# An antibody Fv against Protein yippee-like, edit by edit

The starting design was an antibody Fv that sat along a strand and adjoining loop of its target, Protein yippee-like.

Target: QPRLTRGATFRSYLPRCHRTYSCVHCRAHLAKHDELISKSFQGSHGRAYLFNSVVNVGCGPAEQRLLLTGLHSVADIFCESCKTTLGWKYEQAFETSQKYKEGKYIIEMSHMVKDNGWD

Starting design: VH: EVQLVQSGAEVKKPGSSVKVSCKASGGSFRNSTFSWVRQAPGQGLEWMGGIILILGTTNYAQKFQGRVTITADESTSTAYMELSSLRSEDTAVYYCARENYKGYWINLGIMSWGQGTLVTVSS VL: NFMLTQPHSVSESPGKTVTISCTRSSGSIGSNSVYWYQQRPGSAPTTVIYRTTYRPSGVPDRFSGSIDSSSNSASLTISGLKTEDEADYYCQSFDLSLLIGVFGGGTKLTVL

Backbone model:
Amino acid sequence: QPRLTRGATFRSYLPRCHRTYSCVHCRAHLAKHDELISKSFQGSHGRAYLFNSVVNVGCGPAEQRLLLTGLHSVADIFCESCKTTLGWKYEQAFETSQKYKEGKYIIEMSHMVKDNGWD
Amino acid sequence: EVQLVQSGAEVKKPGSSVKVSCKASGGSFRNSTFSWVRQAPGQGLEWMGGIILILGTTNYAQKFQGRVTITADESTSTAYMELSSLRSEDTAVYYCARENYKGYWINLGIMSWGQGTLVTVSS
Amino acid sequence: NFMLTQPHSVSESPGKTVTISCTRSSGSIGSNSVYWYQQRPGSAPTTVIYRTTYRPSGVPDRFSGSIDSSSNSASLTISGLKTEDEADYYCQSFDLSLLIGVFGGGTKLTVL
């Protein structure tokens, strides 16, 4: 038995289409929840989320940094609008097991809020 | 406050070994990088090696490979440097050095310095 | 590995600004942290700059660190020079793949 009315089905999907995260300081949109890869990262100020892509961020220069998981090249990222520091972008991972991070973005949870589409 | 207190001055004969201790206080001992740096009379600073406690790794300058051993004892919050086969040119002040980090990154630099230990090698 | 080259000595008058260079022989200076240490005669060194541009608590803001990618060098700049700044200054940088540190040869700062 389908729970099928086209109007009701479409309305049911609209509130959840675009769950987003925004800058805690200025509320600029930073990322969609659909781009979230993992919640299991740590930053300098607690939990951090790994995203496939982000918007409205600028990148600093890449710098080699040593992490518990080995040598990486990372660039700090900041909110393009208000310039608050958000996290970092992985430019290169030197350990093969860590290469899945390359090109991906870390945003620390302390620097963002859930903004749109959350119940 | 982070403090590093080293063992006292030593006079050694050529061919012997010396082991300098470095008692650390303040901060997390495990979240530390310890370096050993020496300075011969009238000379600059020379990096000998270091230990990264959270990784359990040590690395040494090529000049000292085979003669230096750096260890740490977490239960006593003490780092050690042992230099063997001493020669007169090993006469120097030996510094223990530490970076205690609270964040995500492991750093190899130095934020705190011990007072130095003079080791004199003479016959 | 690499070397860090510093001038042997620099001098400048009180109240003026001095810049001490630290040139890296291979690999990018900008890809690695640079630390600066001050050593007064008869004393252990102290850290005046960490991670290239940051000052530890208690270090006056007239001390600053910077990078120049075109010359592959780092610089320590001391403005408003005081006689108590007379000391030896060492830079340090790293090869993180080998987990080693390298010191520059040191620079004697004289305040005239």
């Amino acid at each position: 038995q389908p729970r099928l009315t086209r109007g009701a089905t479409f309305r049911s999907y609209l509130p959840r289409c675009h769950r987003t995260y925004s800058c805690v300081h200025c509320r600029a949109h930073l990322a969609k929840h659909d781009e979230l890869i993992s919640k299991s990262f740590q930053g300098s100020h607690g939990r951090a989320y790994l995203f496939n892509s982000v918007v409205n961020v600028g990148c600093g220069p890449a710098e080699q940094r040593l992490l518990l998981t080995g040598l990486h090249s990372v660039a700090d990222i900041f909110c393009e609008s208000c310039k608050t520091t958000l996290g970092w972008k992985y430019e290169q991972a030197f350990e093969t097991s860590q290469k899945y991070k390359e090109g991906k973005y870390i945003i620390e949870m302390s620097h963002m809020v859930k903004d749109n589409g959350w119940d | 406050e982070v403090q590093l207190v080293q063992s006292g001055a030593e006079v050694k004969k050529p061919g012997s070994s010396v082991k300098v201790s470095c008692k650390a206080s303040g901060g997390s001992f495990r979240n530390s990088t310890f370096s050993w740096v020496r300075q011969a009379p009238g000379q600059g600073l020379e990096w000998m090696g270091g230990i990264i406690l959270i990784l359990g790794t040590t690395n040494y300058a090529q000049k000292f490979q085979g003669r230096v051993t750096i260890t740490a004892d977490e239960s006593t919050s003490t780092a050690y440097m042992e230099l063997s086969s001493l020669r007169s040119e090993d006469t120097a002040v030996y510094y223990c050095a530490r970076e205690n980090y609270k964040g995500y990154w492991i750093n190899l630099g130095i934020m705190s310095w011990g007072q130095g230990t003079l080791v004199t090698v003479s016959s | 590995n690499f070397m860090l080259t510093q001038p042997h000595s620099v001098s400048e008058s009180p109240g003026k600004t001095v810049t001490i260079s630290c040139t890296r022989s291979s690999g990018s200076i900008g890809s690695n942290s640079v630390y600066w240490y001050q050593q007064r005669p008869g004393s252990a060194p102290t850290t005046v700059i960490y991670r290239t541009t940051y000052r530890p608590s208690g270090v006056p803001d007239r001390f600053s660190g910077s990078i120049d990618s075109s010359s592959n060098s780092a610089s320590l700049t001391i403005s408003g020079l005081k006689t108590e700044d007379e000391a030896d200054y060492y830079c340090q940088s790293f090869d993180l793949s080998l987990l080693i540190g390298v010191f520059g040869g040191g620079t004697k700062l004289t305040v005239l």

I label heavy-chain residues HC and light-chain residues LC; unlabelled residues belong to the target. Numbering runs sequentially along each chain.

Two backbone hydrogen bonds joined HC Ile106 to Leu66 and LC Ser31 to Gln64. Around them, HC Tyr104 and HC Trp105 covered Leu67 and Trp88, while LC Leu96 reached Leu71.

All structures and outcomes here were computed, and experiments might disagree. Each step was compared with the parent, the best design so far.

## Step 1: HC Trp105 to Gln, LC Leu96 to His

HC Trp105 lay against Arg65, Leu67, Val74 and Trp88, and LC Leu96 against Gln64, Arg65 and Leu71. If tested, this pair should come out far behind the parent. No reliable pose emerged, perhaps because two hydrophobic contact residues became polar together.

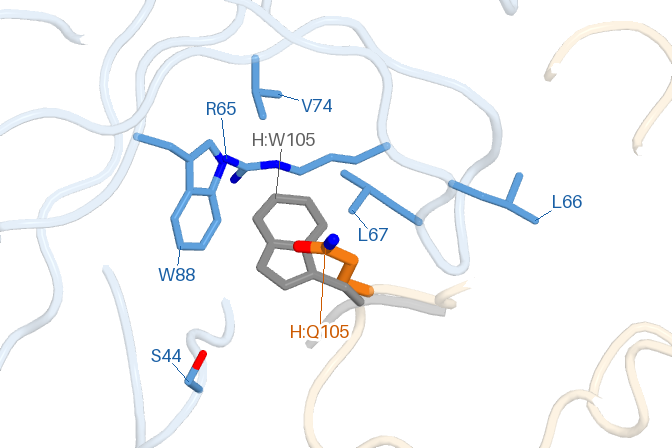
HC Trp105 to Gln, old side chain gray and new orange, with target Arg65, Leu67, Val74 and Trp88 in blue. Here and below, any dashes link polar atoms that lie close in one sampled model; a bond that most other predictions lack is treated as absent in the text.

## Step 2: LC Arg51 to Trp

LC Arg51 sat near another positive charge, Arg65. The edited complex was predicted to be looser than the parent's. Tryptophan found no lasting contact, and LC Leu96 lost Gln64 and Leu71, which may have outweighed any relief from repulsion.

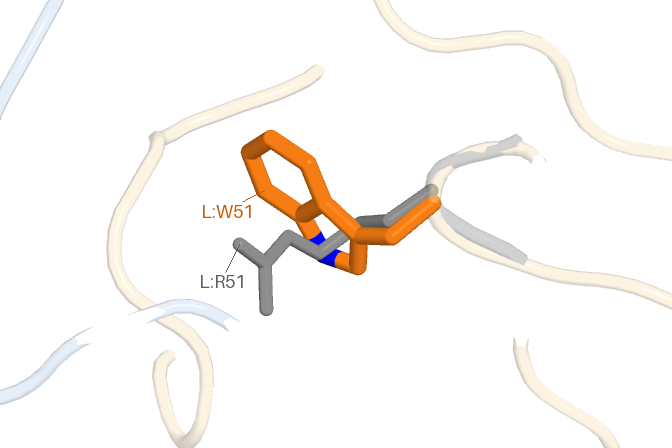
LC Arg51 to Trp, the old binder overlaid on the new pose, with no target residue near enough to draw.

## Step 3: HC Trp105 to Tyr, LC Leu96 to Phe

Both original residues touched Arg65, among other neighbours. The computed effect on binding was detrimental. Tyrosine kept Arg65 and Leu67 but lost Val74 and Trp88, while phenylalanine traded Arg65 for Leu66. Reduced hydrophobic coverage was one possible cause.

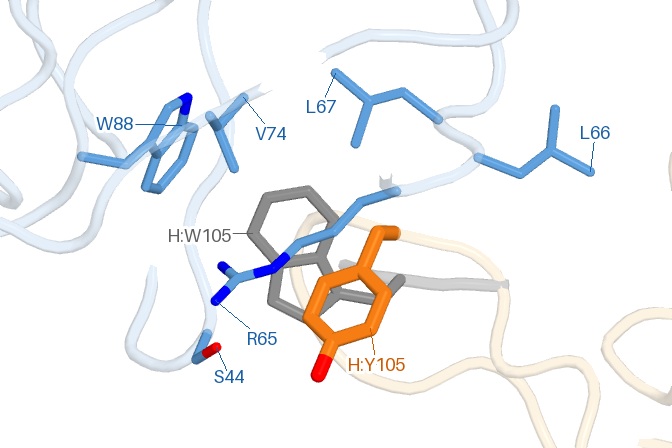
HC Trp105 to Tyr, with target Arg65, Leu67, Val74 and Trp88.

## Step 4: HC Ile106 to Met, LC Asn32 to Tyr

HC Ile106 rested on Leu66, Leu67 and Leu68; LC Asn32 only grazed Gln64. These edits loosened the modelled grip. Methionine kept the same contacts, tyrosine settled against Gln64, and HC Leu55 moved from Leu68 to Leu66. Nothing there clearly explained the loss.

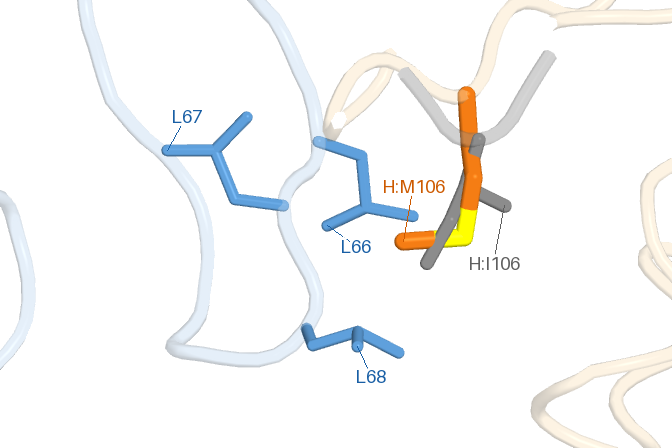
HC Ile106 to Met, with target Leu66, Leu67 and Leu68.

## Step 5: HC Tyr101 to Met, HC Tyr104 to His

HC Tyr101 had no stable partner, whereas HC Tyr104 touched Gln42, Gly43, Leu67 and Trp88. The prediction was stronger binding, and this became the parent. Methionine reached Leu68, while histidine merely brushed the target. The new hydrophobic contact may have helped, though neither edit was isolated.

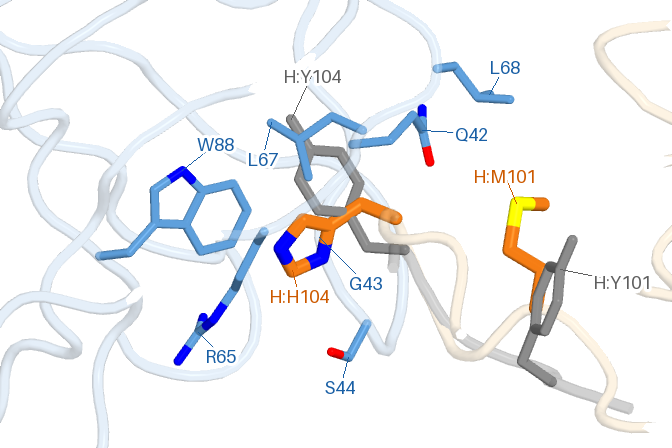
HC Tyr104 to His and HC Tyr101 to Met, with target Gln42, Leu67, Leu68 and Trp88.

## Step 6: HC Ile106 to Met

In this parent, HC Ile106 touched Leu66 and Leu68. If tested, methionine should come out ahead, so it was carried forward.

It kept only the backbone bond to Leu66, but HC Ile52 gained Leu66, HC His104 hydrogen-bonded to Ser44, and LC Asn32 closed onto Gln64. A flexible, unbranched side chain may have let its neighbours settle, in a way that step 4's different surroundings did not allow.

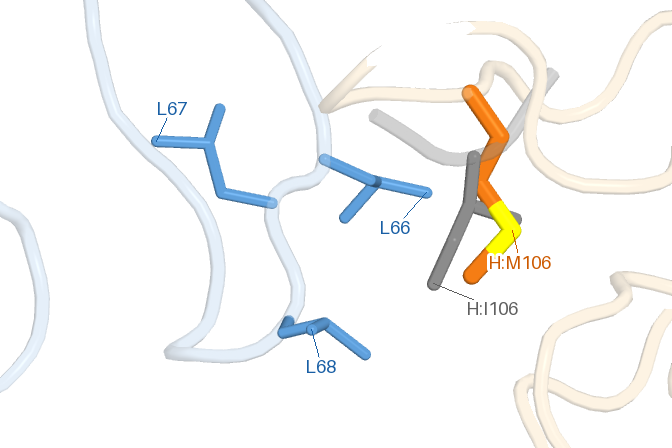
HC Ile106 to Met, beside target Leu66, Leu67 and Leu68.

## Step 7: HC His104 to Tyr, LC Leu96 to Phe

HC His104 contacted Gly43, Ser44 and Trp88; LC Leu96 spanned Gln64, Arg65, Leu66 and Leu71. The predicted complex was far looser than the parent's. Tyrosine met Gln42 and Leu68, and phenylalanine retained only Gln64 and Leu71. LC Ser31 and LC Ser33 lost hydrogen bonds, suggesting a weakened hold on the strand.

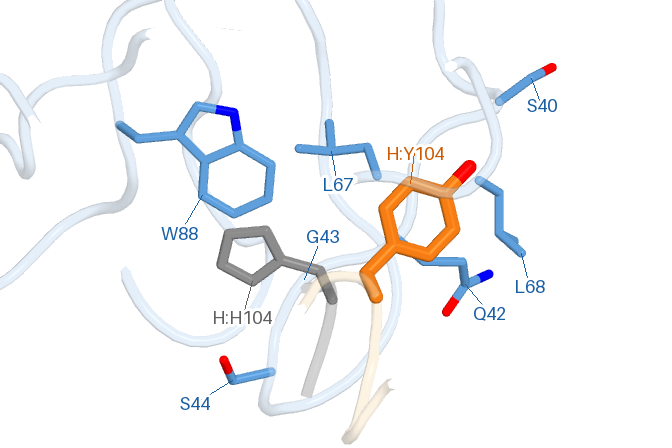
HC His104 to Tyr, with target Gln42, Ser44, Leu68 and Trp88.

## Step 8: HC His104 to Tyr, HC Trp105 to Tyr, LC Ser31 to Arg

HC His104 still bonded to Ser44, HC Trp105 leaned on Arg65, and LC Ser31 held Gln64's backbone. The computed effect was favorable, and all three edits entered the parent.

HC Tyr104 hydrogen-bonded to Arg65 and lay against Arg65, Leu67 and Trp88. HC Tyr105 kept Arg65, and LC Arg31 added packing against Gln64 to the backbone bond. Possibly the smaller ring at HC 105 made room for its neighbour, but no single edit could be credited.

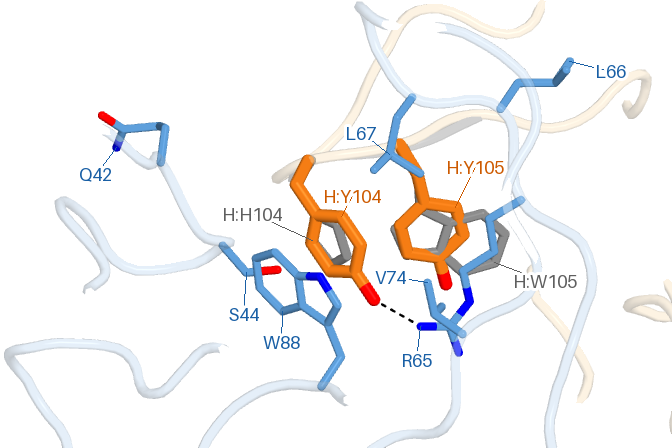
HC His104 to Tyr and HC Trp105 to Tyr, with target Arg65, Leu67 and Trp88.

## Step 9: HC Ile52 to Val, HC Tyr104 to Lys, LC Ser97 to Asn

HC Ile52 touched Leu66, HC Tyr104 bridged Arg65, Leu67 and Trp88, and LC Ser97 made a backbone hydrogen bond with Gln64. The modelled grip loosened greatly. Valine kept Leu66 and asparagine added Leu71 and Phe94, but lysine turned to Gln42 and Gly43. A positive charge probably substituted poorly for a ring beside Arg65.

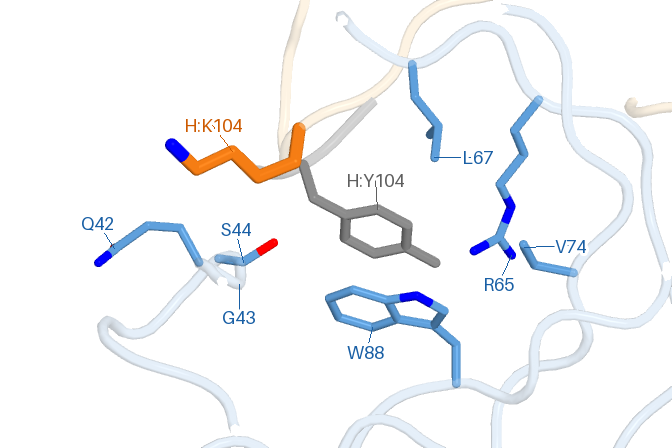
HC Tyr104 to Lys, with target Gln42, Gly43, Arg65 and Trp88.

## Step 10: LC Ser33 to Glu, LC Leu96 to Ile, LC Ser97 to Phe

LC Ser33 hydrogen-bonded to Glu63, and the other two to Gln64. My expectation from the prediction is much weaker binding. Glutamate put a negative charge beside Glu63, a likely penalty. Isoleucine lost Arg65 and the Gln64 bond, while phenylalanine exchanged its bond for packing against Gln64, Leu71 and Phe94.

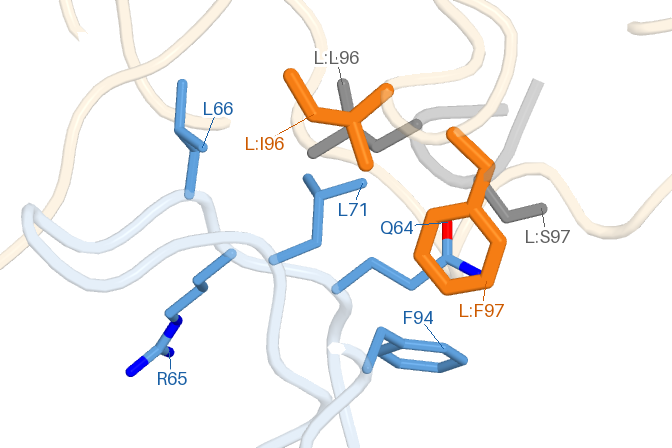
LC Leu96 to Ile and LC Ser97 to Phe, with target Gln64, Leu71 and Phe94.

## Step 11: HC Phe34 to Asn, HC Met106 to Ile, LC Arg31 to Ser

HC Phe34 made no persistent target contact; HC Met106 held Leu66, and LC Arg31 held Gln64. In a test, this variant should trail the parent. Both positions kept their backbone bonds, but serine lost the Gln64 packing and LC Leu96 its hydrogen bond. Those losses may have mattered, as might removing a ring within the antibody.

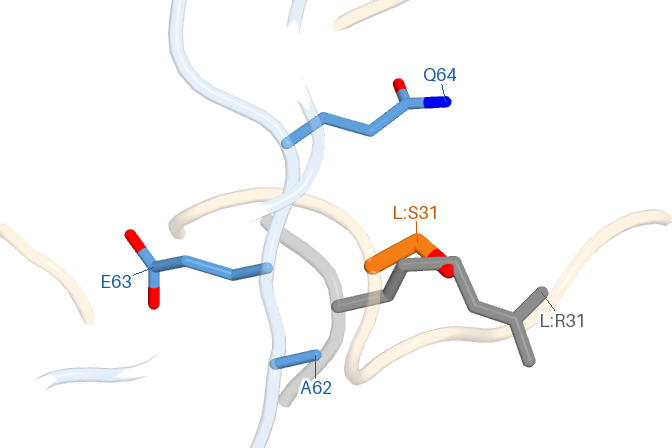
LC Arg31 to Ser, with target Ala62, Glu63 and Gln64.

## Step 12: HC Ile54 to Trp, LC Leu96 to Val

HC Ile54 touched Leu68, and LC Leu96 lay along Gln64 to Leu66 and against Leu71. The complex was predicted to be looser. Tryptophan added Leu66 and a hydrogen bond to Leu68's backbone, but valine lost Arg65, Leu66 and the Gln64 bond. It was probably too short.

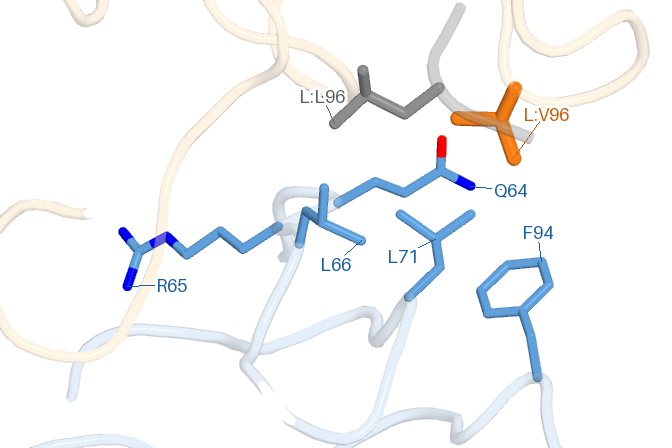
LC Leu96 to Val, with target Gln64, Arg65, Leu66 and Leu71.

## Step 13: HC Gly103 to Glu, HC Asn107 to Leu, LC Leu96 to Tyr

HC Gly103 skimmed Gly43 and Ser44, and HC Asn107 skimmed the strand where LC Leu96 sat. The computed effect was severely detrimental. The binder could not be placed with confidence, leaving no contacts to explain why.

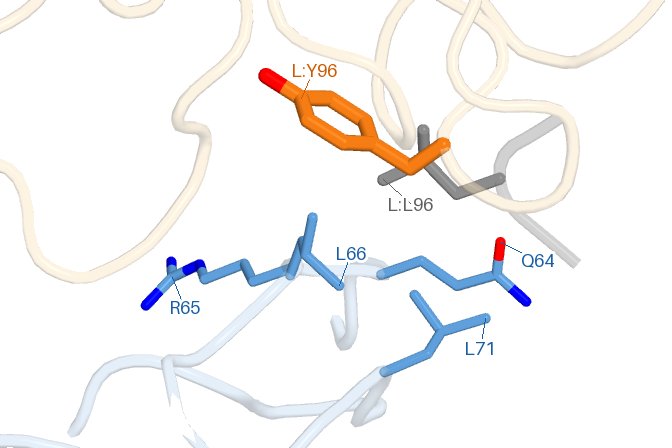
LC Leu96 to Tyr, with target Gln64, Arg65, Leu66 and Leu71.

## Step 14: LC Asn32 to His, LC Ser33 to Asn

These residues hydrogen-bonded to Gln64 and Glu63, respectively. Replacing them sharply loosened the predicted grip. Both bonds gave way to glancing contacts, and LC Arg51 approached the like-charged Arg65. Polarity alone was apparently insufficient without suitable size and geometry.

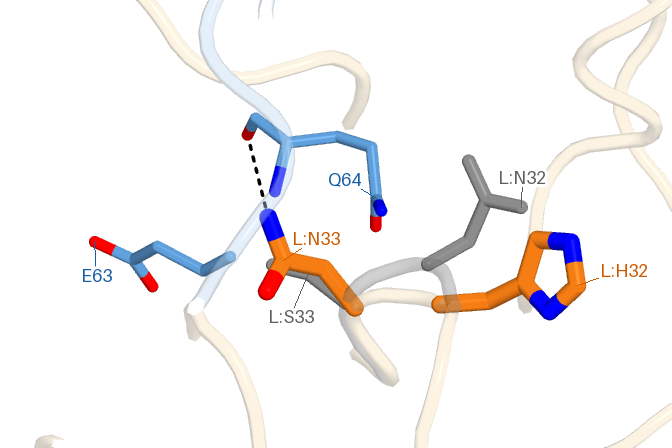
LC Asn32 to His and LC Ser33 to Asn, the old binder overlaid on the new pose, with target Glu63 and Gln64.

## Step 15: LC Leu96 to Phe

LC Leu96 again began against Gln64, Arg65, Leu66 and Leu71. My guess, following the prediction, is that binding stayed about the same; the parent was retained. Phenylalanine lost Arg65 and the Gln64 bond but still covered the other three residues. Its larger surface may have compensated.

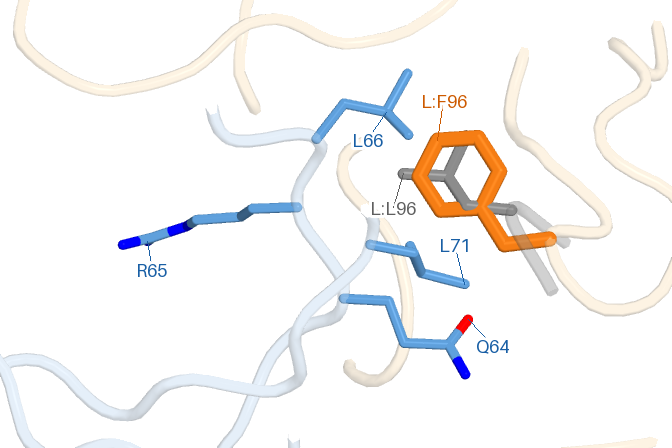
LC Leu96 to Phe, with target Gln64, Arg65, Leu66 and Leu71.

## Step 16: HC Tyr105 to Trp

HC Tyr105 touched only Arg65. If tested, tryptophan should fall far behind the parent. It gained Leu67 and Trp88, but the pose shifted, HC Tyr104 lost its bond to Arg65, and HC Met101 and HC Ile52 lost their leucine contacts. The larger ring, accommodated in earlier parents, seemed to disrupt this arrangement.

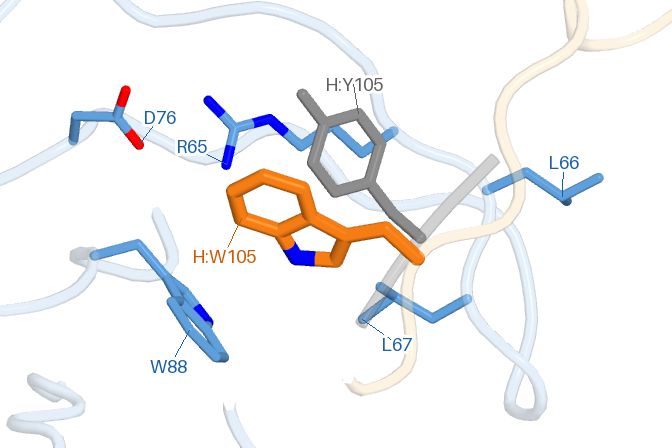
HC Tyr105 to Trp, with target Arg65, Leu67 and Trp88.

## Step 17: HC Gly103 to Arg, LC Arg31 to Lys, LC Ser33 to Asp

HC Gly103 grazed Gly43 and Ser44, LC Arg31 held Gln64, and LC Ser33 bonded to Glu63. The modelled complex was far looser. Arginine scarcely reached Ser44, lysine kept only the backbone bond, and aspartate faced Glu63. As in step 10, repulsion plausibly contributed.

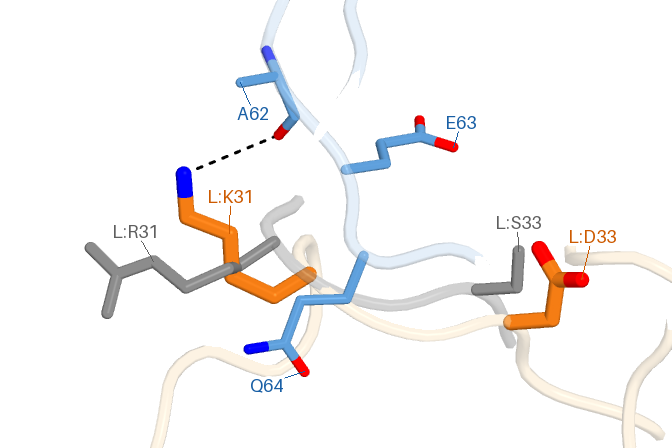
LC Arg31 to Lys and LC Ser33 to Asp, with target Ala62, Glu63 and Gln64.

## The resulting design

The best design came from step 8 and was predicted to bind far better than the start, with a confidently modelled interface. It carried HC Tyr101 to Met, HC Trp105 to Tyr, HC Ile106 to Met and LC Ser31 to Arg; HC Tyr104 had left and returned.

Final design: VH: EVQLVQSGAEVKKPGSSVKVSCKASGGSFRNSTFSWVRQAPGQGLEWMGGIILILGTTNYAQKFQGRVTITADESTSTAYMELSSLRSEDTAVYYCARENMKGYYMNLGIMSWGQGTLVTVSS VL: NFMLTQPHSVSESPGKTVTISCTRSSGSIGRNSVYWYQQRPGSAPTTVIYRTTYRPSGVPDRFSGSIDSSSNSASLTISGLKTEDEADYYCQSFDLSLLIGVFGGGTKLTVL

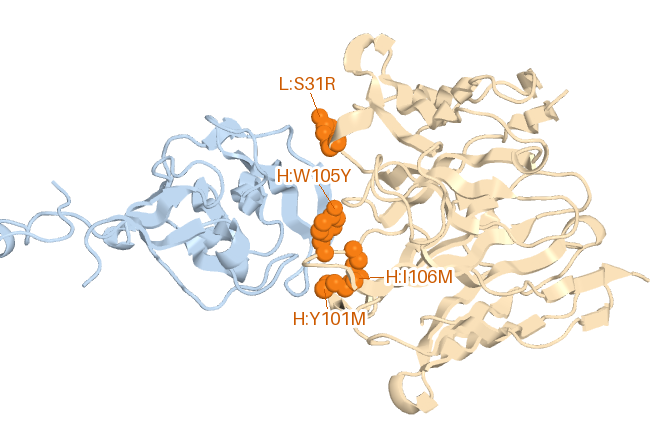
The whole final complex, target pale blue and binder pale orange, with side chains that differ from the start as orange spheres.

## What this target wants

The predictions favored hydrogen bonds along the strand from Glu63 to Leu66: backbone pairing from LC Arg31 and a flexible HC Met106, supported by the small polar LC Asn32 and LC Ser33. At LC 96 they favored leucine, with phenylalanine tolerated as a lone edit.

Around Arg65, Leu67 and Trp88, they favored tyrosines at HC 104 and HC 105 together. Hydrophobic HC Ile52, HC Ile54 and HC Met101 covered Leu66 and Leu68.

They argued against acids at LC 33, lysine at HC 104 and beta-branched residues at LC 96, although that evidence came from combined edits. Single edits argued against tryptophan at LC 51 and, in the final setting, at HC 105, where one residue's extra contacts came at its neighbours' expense.